Student: The target is a bacterial TIR domain-containing protein: MRRLFVLVFLLFPFFCSHGEEHIVFYRFGTKDPVAWNQLRKYFVTKGYRISLYDGADNLEEHVENVNRINGLNASLLIAMDYGIGDKNRSMVAVTTAKKGRGNILAIDEVPAVHGAESRELANLVAGTFKKNVMELPLFPLLGVDMPGIFLWVESTPDRSTEVFDKLHDGLQKYLKRGRKNEKQRKGQ

The starting minibinder is: MDKDAYDFFAKNASKLMYYVEITDEDFDKIEEQFSKMEGFDPEEFAEIKKNYKKALKEYKKKKKKKK

The predicted pose of the binder on its target:
Amino acid sequence: MRRLFVLVFLLFPFFCSHGEEHIVFYRFGTKDPVAWNQLRKYFVTKGYRISLYDGADNLEEHVENVNRINGLNASLLIAMDYGIGDKNRSMVAVTTAKKGRGNILAIDEVPAVHGAESRELANLVAGTFKKNVMELPLFPLLGVDMPGIFLWVESTPDRSTEVFDKLHDGLQKYLKRGRKNEKQRKGQ
Amino acid sequence: MDKDAYDFFAKNASKLMYYVEITDEDFDKIEEQFSKMEGFDPEEFAEIKKNYKKALKEYKKKKKKKK
Repeated sequence: MRRLFVLVFLLFPFFCSHGEEHIVFYRFGTKDPVAWNQLRKYFVTKGYRISLYDGADNLEEHVENVNRINGLNASLLIAMDYGIGDKNRSMVAVTTAKKGRGNILAIDEVPAVHGAESRELANLVAGTFKKNVMELPLFPLLGVDMPGIFLWVESTPDRSTEVFDKLHDGLQKYLKRGRKNEKQRKGQ
Repeated sequence: MDKDAYDFFAKNASKLMYYVEITDEDFDKIEEQFSKMEGFDPEEFAEIKKNYKKALKEYKKKKKKKK
């Protein structure tokens, strides 16, 4: 018991000392529970804190979700349509949308604040999928107050881990680059 | 650009009308992105735009009926 606790204690500071990056997945598409549970387990095992939100059917519900998401103060958001099927396809995008239909809430100007960071994140993730970033008028990112991208993926069941590895690699490249940039500004 | 991104847009453009209106300027910027794709067909893209505008008109008509 004490020797087991000592080993666990030695590993625990290692995880805590690196900080826990908080990723929000904003789910679209079929939202298959088995596929998404595998995705969540994968990223939790890699040391991420994961929050899942389900995509809205209307703008009013979307605003409510985004207000809650923004309150998390997470590192970044991935609006993701993830499905299992008979093809392996992907697309990475950033939003050009500044307003929804009808009245726009004050938070709809927030995506412009994170535009450069969102494009950087998108380019790094798209690179791991060997894709270029699309610029589309995407409502899922409207009002999001953090770097955010849209990701569409269909994979065969046998390649789901490959998808997770690619996304993880892109996220790591982005997060390491962000820490470097922050250190340079502060250390000067 | 690649065919996966094009196929995504072709399938989903009309669904965006419920949240964000795609303007003619938006369609021009999107077309510019896809025009770099090997095998891009401007006539096919014009049909996607036409179908979007038809769906948008029907959506607006349906919304007026409910009021």

Tutor: Every structure and binding effect discussed here is computed, not measured.

Student: What does Val20Pro do in the binder?

Tutor: Predicted binding is improved, making this mutant the baseline. This loop residue trades the target's Ala97 and Phe139 for Leu142, and binder Leu16 gains a backbone hydrogen bond with target Phe139. Proline restricts the backbone, which may favor that arrangement.

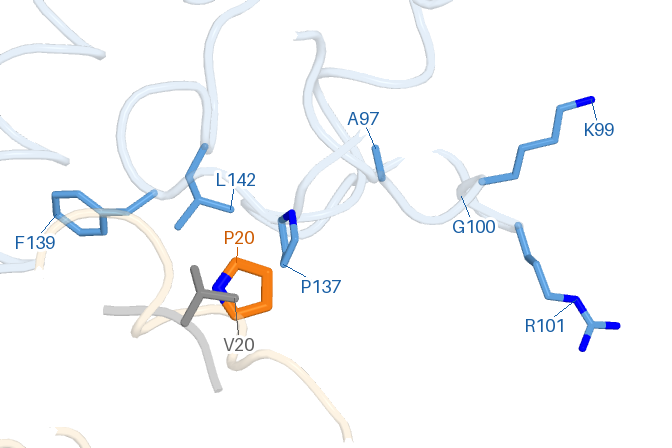
Val20Pro is shown near target Ala97, Phe139 and Leu142, with the old side chain gray, the new one orange and target residues blue. Throughout, dashed lines are the polar contacts of just the one model drawn; a bond that most other predictions lack is treated as absent in the text.

Student: And Phe8Trp/Ser14Thr?

Tutor: Predicted affinity is higher, and both replacements join the baseline. In the first helix, Trp8 lies against target Met91, Phe150 and Trp152, as phenylalanine does. Loop residue 14 makes no lasting contact either way. The larger ring may cover that hydrophobic patch better, though neither replacement is tested alone.

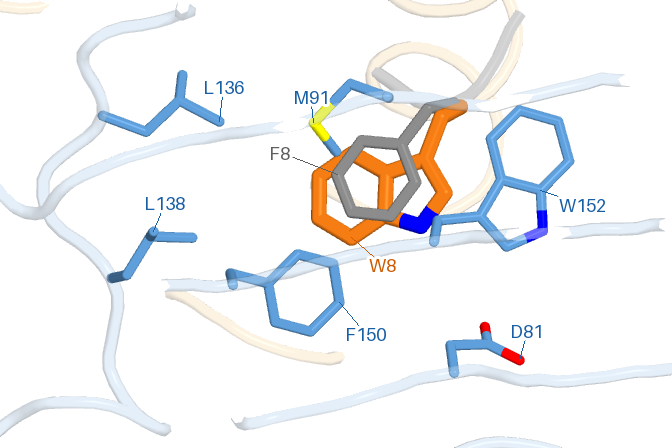
Phe8Trp is shown with target Asp81, Met91, Phe150 and Trp152.

Student: How does Asp4His/Trp8Ile fare?

Tutor: It is predicted to bind far worse. In the first helix, His4 hydrogen-bonds to target Arg89 but lacks aspartate's salt bridges to Arg89 and Lys131 and its bond to the Ser90 backbone. Ile8 loses target Phe150, perhaps for want of a broad ring, and the binder shifts. Either replacement could be responsible.

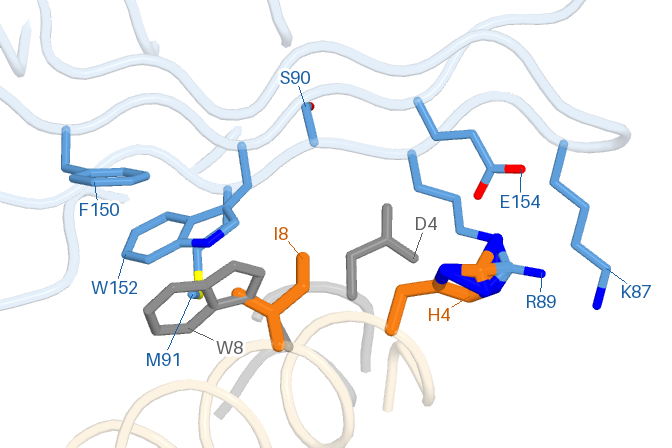
Asp4His/Trp8Ile is shown with target Arg89, Ser90, Phe150 and Trp152.

Student: What about Ile30Leu?

Tutor: Predicted binding is reduced. Both isomers touch target Leu136 from the second helix, but binder Gln33 loses its hydrogen bond to the target's Glu135 backbone. Different branching may subtly change how the helix sits.

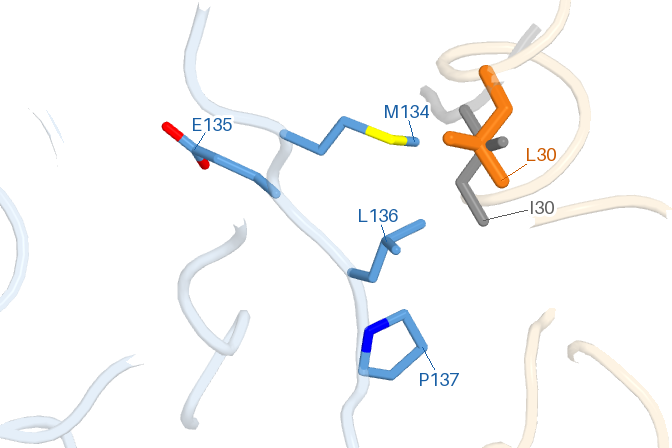
Ile30Leu is shown beside target Glu135, Leu136 and Pro137.

Student: What happens with Glu21Asp?

Tutor: Predicted binding is essentially unchanged, so the baseline keeps Glu21. Neither acidic loop residue holds a steady contact with the target, and the gains and losses elsewhere may offset each other.

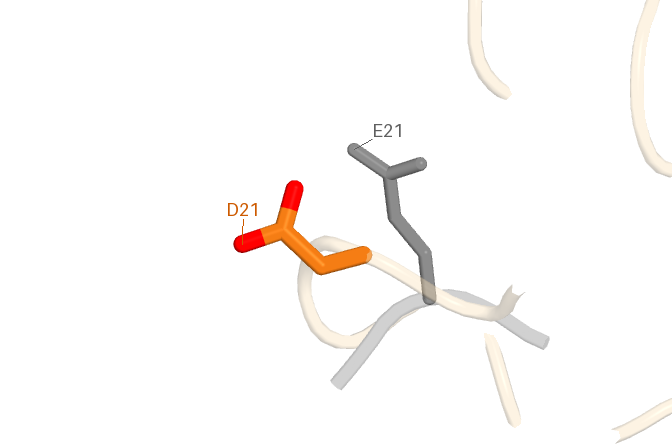
Glu21Asp is shown with no target residue near enough to draw.

Student: And Phe34Leu?

Tutor: The predicted effect is negative. Leucine still meets target Met134 from the second helix, but the binder moves and its Asp4 loses the salt bridge to target Arg89. An aromatic face may seat against methionine better than a smaller, branched side chain.

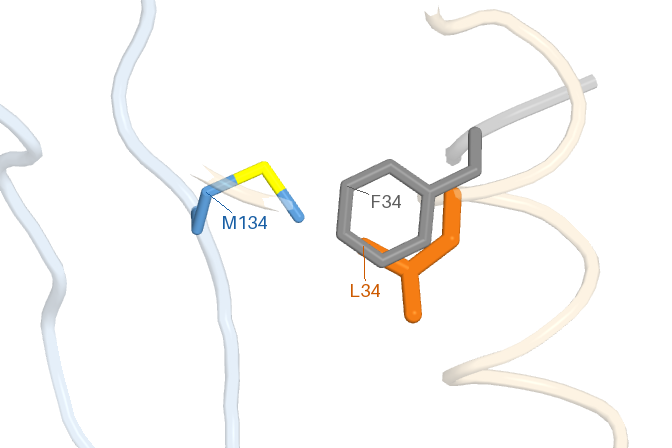
Phe34Leu is shown beside target Met134.

Student: What comes of Asp2Tyr/Asp26Trp?

Tutor: Predicted affinity is much lower. In the first helix, Tyr2 gives up aspartate's salt bridge to target Lys131 and finds no steady partner. In the second, Trp26 rests on target Pro137, which aspartate only grazes, and the binder shifts. The lost charge pair or the added bulk could be to blame.

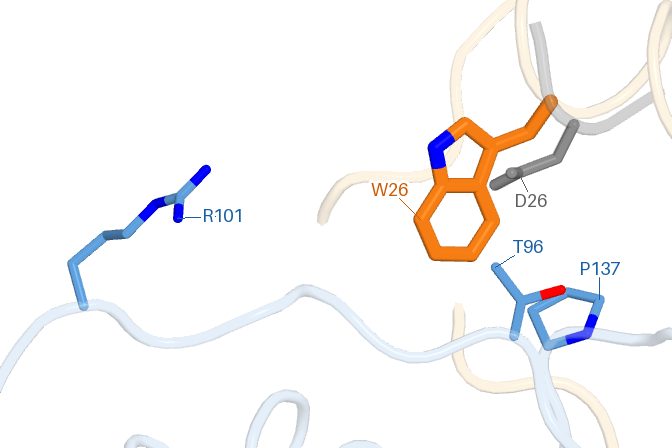
Asp26Trp is shown with target Thr96, Arg101 and Pro137.

Student: How about Tyr19Pro/Gln33His?

Tutor: This pair is expected to reduce affinity sharply. Loop residue 19 still touches target Leu59, while His33 only brushes target residues 132 to 134 and lacks glutamine's bond to the Glu135 backbone. That loss may matter, as may the stiffness of consecutive prolines.

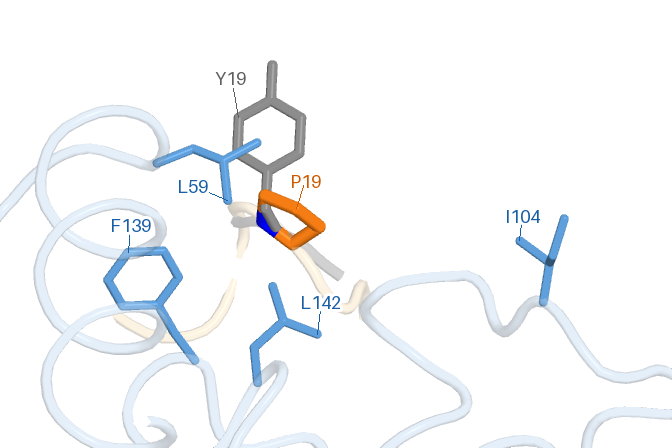
Tyr19Pro is shown with target Leu59, Phe139 and Leu142.

Student: And Phe9Met/Pro20Ile?

Tutor: Predicted binding is greatly reduced. In the first helix, Met9 loses phenylalanine's contact with target Leu136. Ile20 keeps target Pro137 and exchanges Leu142 for Ala97, Leu138 and Phe139. This wider reach apparently cannot make up for losing the aromatic ring, proline's rigidity or both.

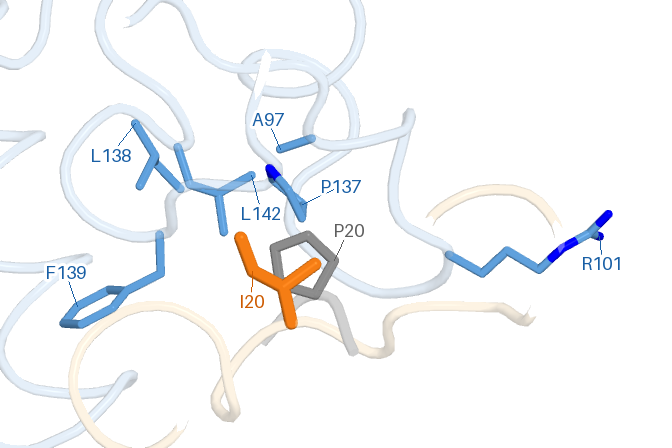
Pro20Ile is shown with target Ala97, Pro137, Leu138 and Phe139.

Student: What does Phe34Lys do?

Tutor: The predicted effect is strongly negative. This mutant cannot be placed reliably on the target, so its contacts offer no explanation. Plausibly, a charged side chain is a poor substitute for a ring against the target's nonpolar Met134.

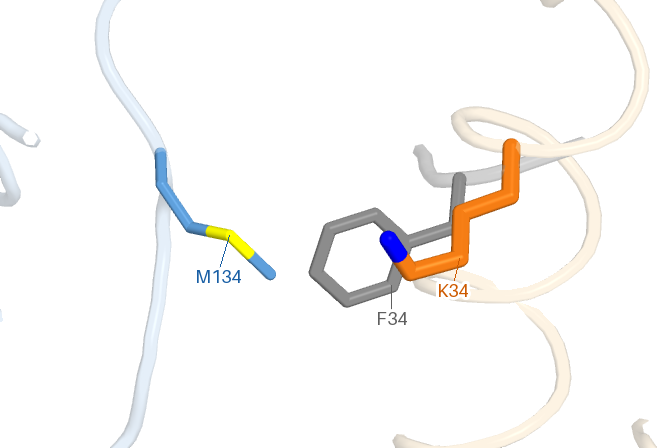
Phe34Lys is shown near target Met134, with the mutant laid onto the earlier design's pose.

Student: What about Trp8Phe/Tyr19Phe?

Tutor: It is predicted to bind worse. Phe8 keeps tryptophan's hydrophobic partners, and Phe19 adds target Leu142 to Leu59, but binder Pro20 loses target Pro137 and binder Asp4 its salt bridge to Arg89. This fits a preference for tryptophan at position 8 without proving it.

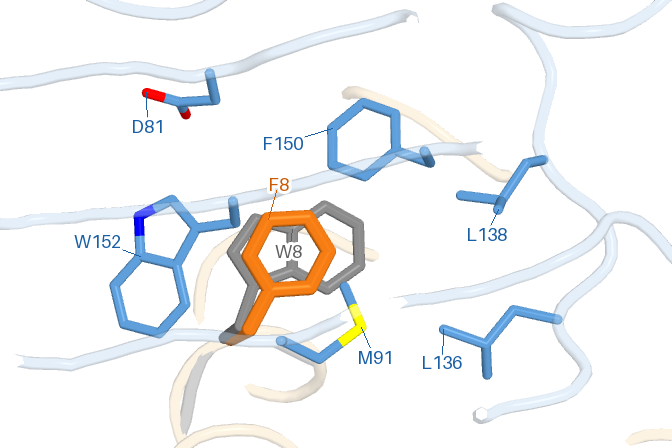
Trp8Phe is shown with target Met91, Phe150 and Trp152.

Student: And Met17Glu/Tyr19Phe?

Tutor: This pair is expected to enhance affinity, and it enters the baseline. The binder repositions, with Phe19 leaving target Leu59 for Leu136, Pro137 and Leu138, a nonpolar stretch suited to a ring without a hydroxyl. Binder Tyr18 gains target Phe28 and Leu138 and takes over from Leu16 in bonding to the target's Phe139 backbone. Residue 17 leaves target Leu136 and sits near the like-charged Asp57, which looks unfavorable. The gain may therefore come from the rearranged loop as a whole.

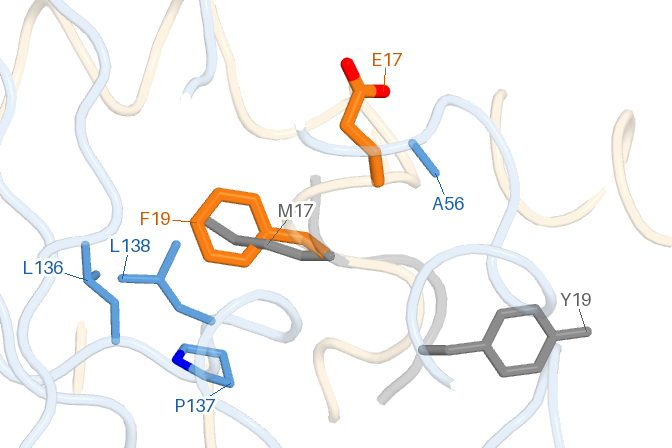
Met17Glu/Tyr19Phe is shown with target Leu136, Pro137 and Leu138, the old binder laid onto the new pose.

Student: How does Phe19Leu/Leu56Ser fare?

Tutor: Predicted affinity is lower. Leu19 keeps target Pro137 and Leu138 but no longer reaches Leu136. In the third helix, Ser56 drops a glancing contact with target Ile104. Poorer coverage by the loop is one possible cause, though serine might also loosen the helix.

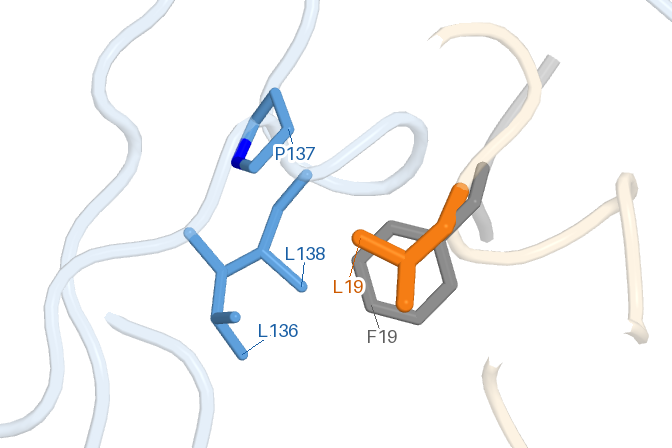
Phe19Leu is shown with target Leu136, Pro137 and Leu138.

Student: What happens with Asp4Ala?

Tutor: Predicted affinity is about the same, and the baseline keeps Asp4. Alanine gives up the salt bridge to target Lys131 and the bond to the Ser90 backbone, while keeping Arg89 and adding Trp152. Those polar links seem dispensable here, perhaps because nonpolar contact compensates.

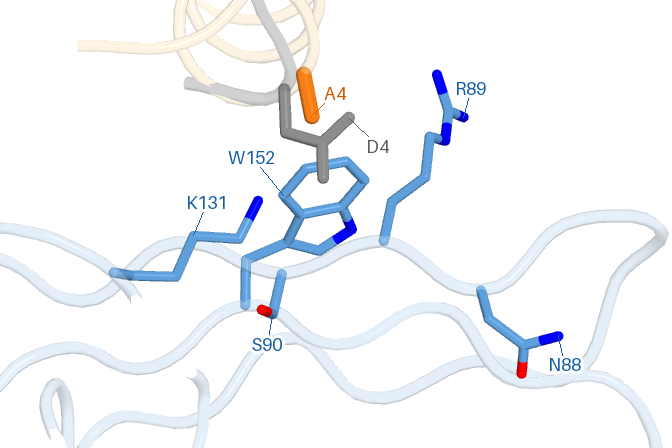
Asp4Ala is shown with target Arg89, Ser90, Lys131 and Trp152.

Student: And Asp7Phe?

Tutor: The predicted effect is neutral, so Asp7 stays. From the first helix, phenylalanine lies against target Arg89 and Trp152, whereas aspartate only skims Arg89. The contacts do not explain why this brings no benefit.

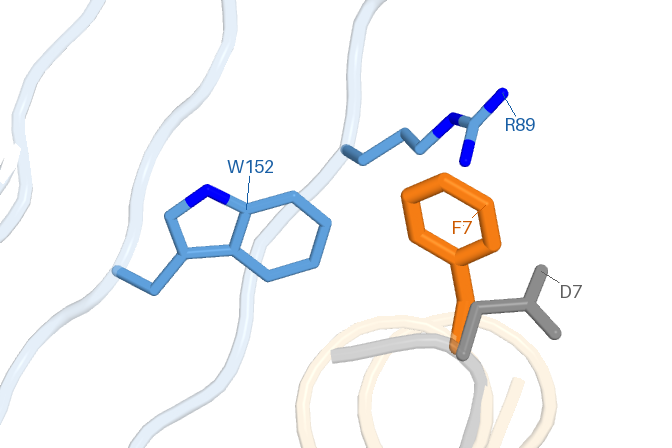
Asp7Phe is shown beside target Arg89 and Trp152.

Student: Which design is best overall?

Tutor: The one carrying Phe8Trp/Ser14Thr/Met17Glu/Tyr19Phe/Val20Pro. It is predicted to bind far better than the start, with a confidently modelled interface.

Its sequence is: MDKDAYDWFAKNATKLEYFPEITDEDFDKIEEQFSKMEGFDPEEFAEIKKNYKKALKEYKKKKKKKK

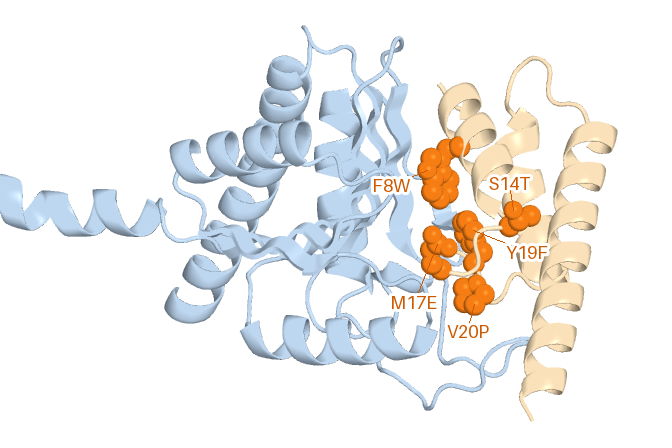
The final complex is shown with the target pale blue, the binder pale orange and the side chains that differ from the start as orange spheres.

Student: What does this target want from a binder?

Tutor: The predictions favor aromatic side chains on its hydrophobic patches. Binder Trp8 covers target Met91, Phe150 and Trp152, and in the final model also hydrogen-bonds to Asp81. Binder Phe9 and Phe19 meet target Leu136, and binder Phe34 meets Met134. In the loop, they favor proline at 20 and an arrangement that pairs the Tyr18 backbone with target Phe139. In the second helix, they favor isoleucine at 30, with Gln33 reaching the target's Glu135 backbone.

The evidence is cleanest at positions 20, 30 and 34, where single replacements change the outcome. Elsewhere, it mostly rests on pairs. The predictions argue against leucine at 30 and leucine or lysine at 34, and more tentatively against removing the rings at 8, 9 and 19 or replacing Asp2 or Gln33. Positions 4, 7 and 21 each tolerate a replacement without gain, so an extra contact alone is no reason to expect higher affinity.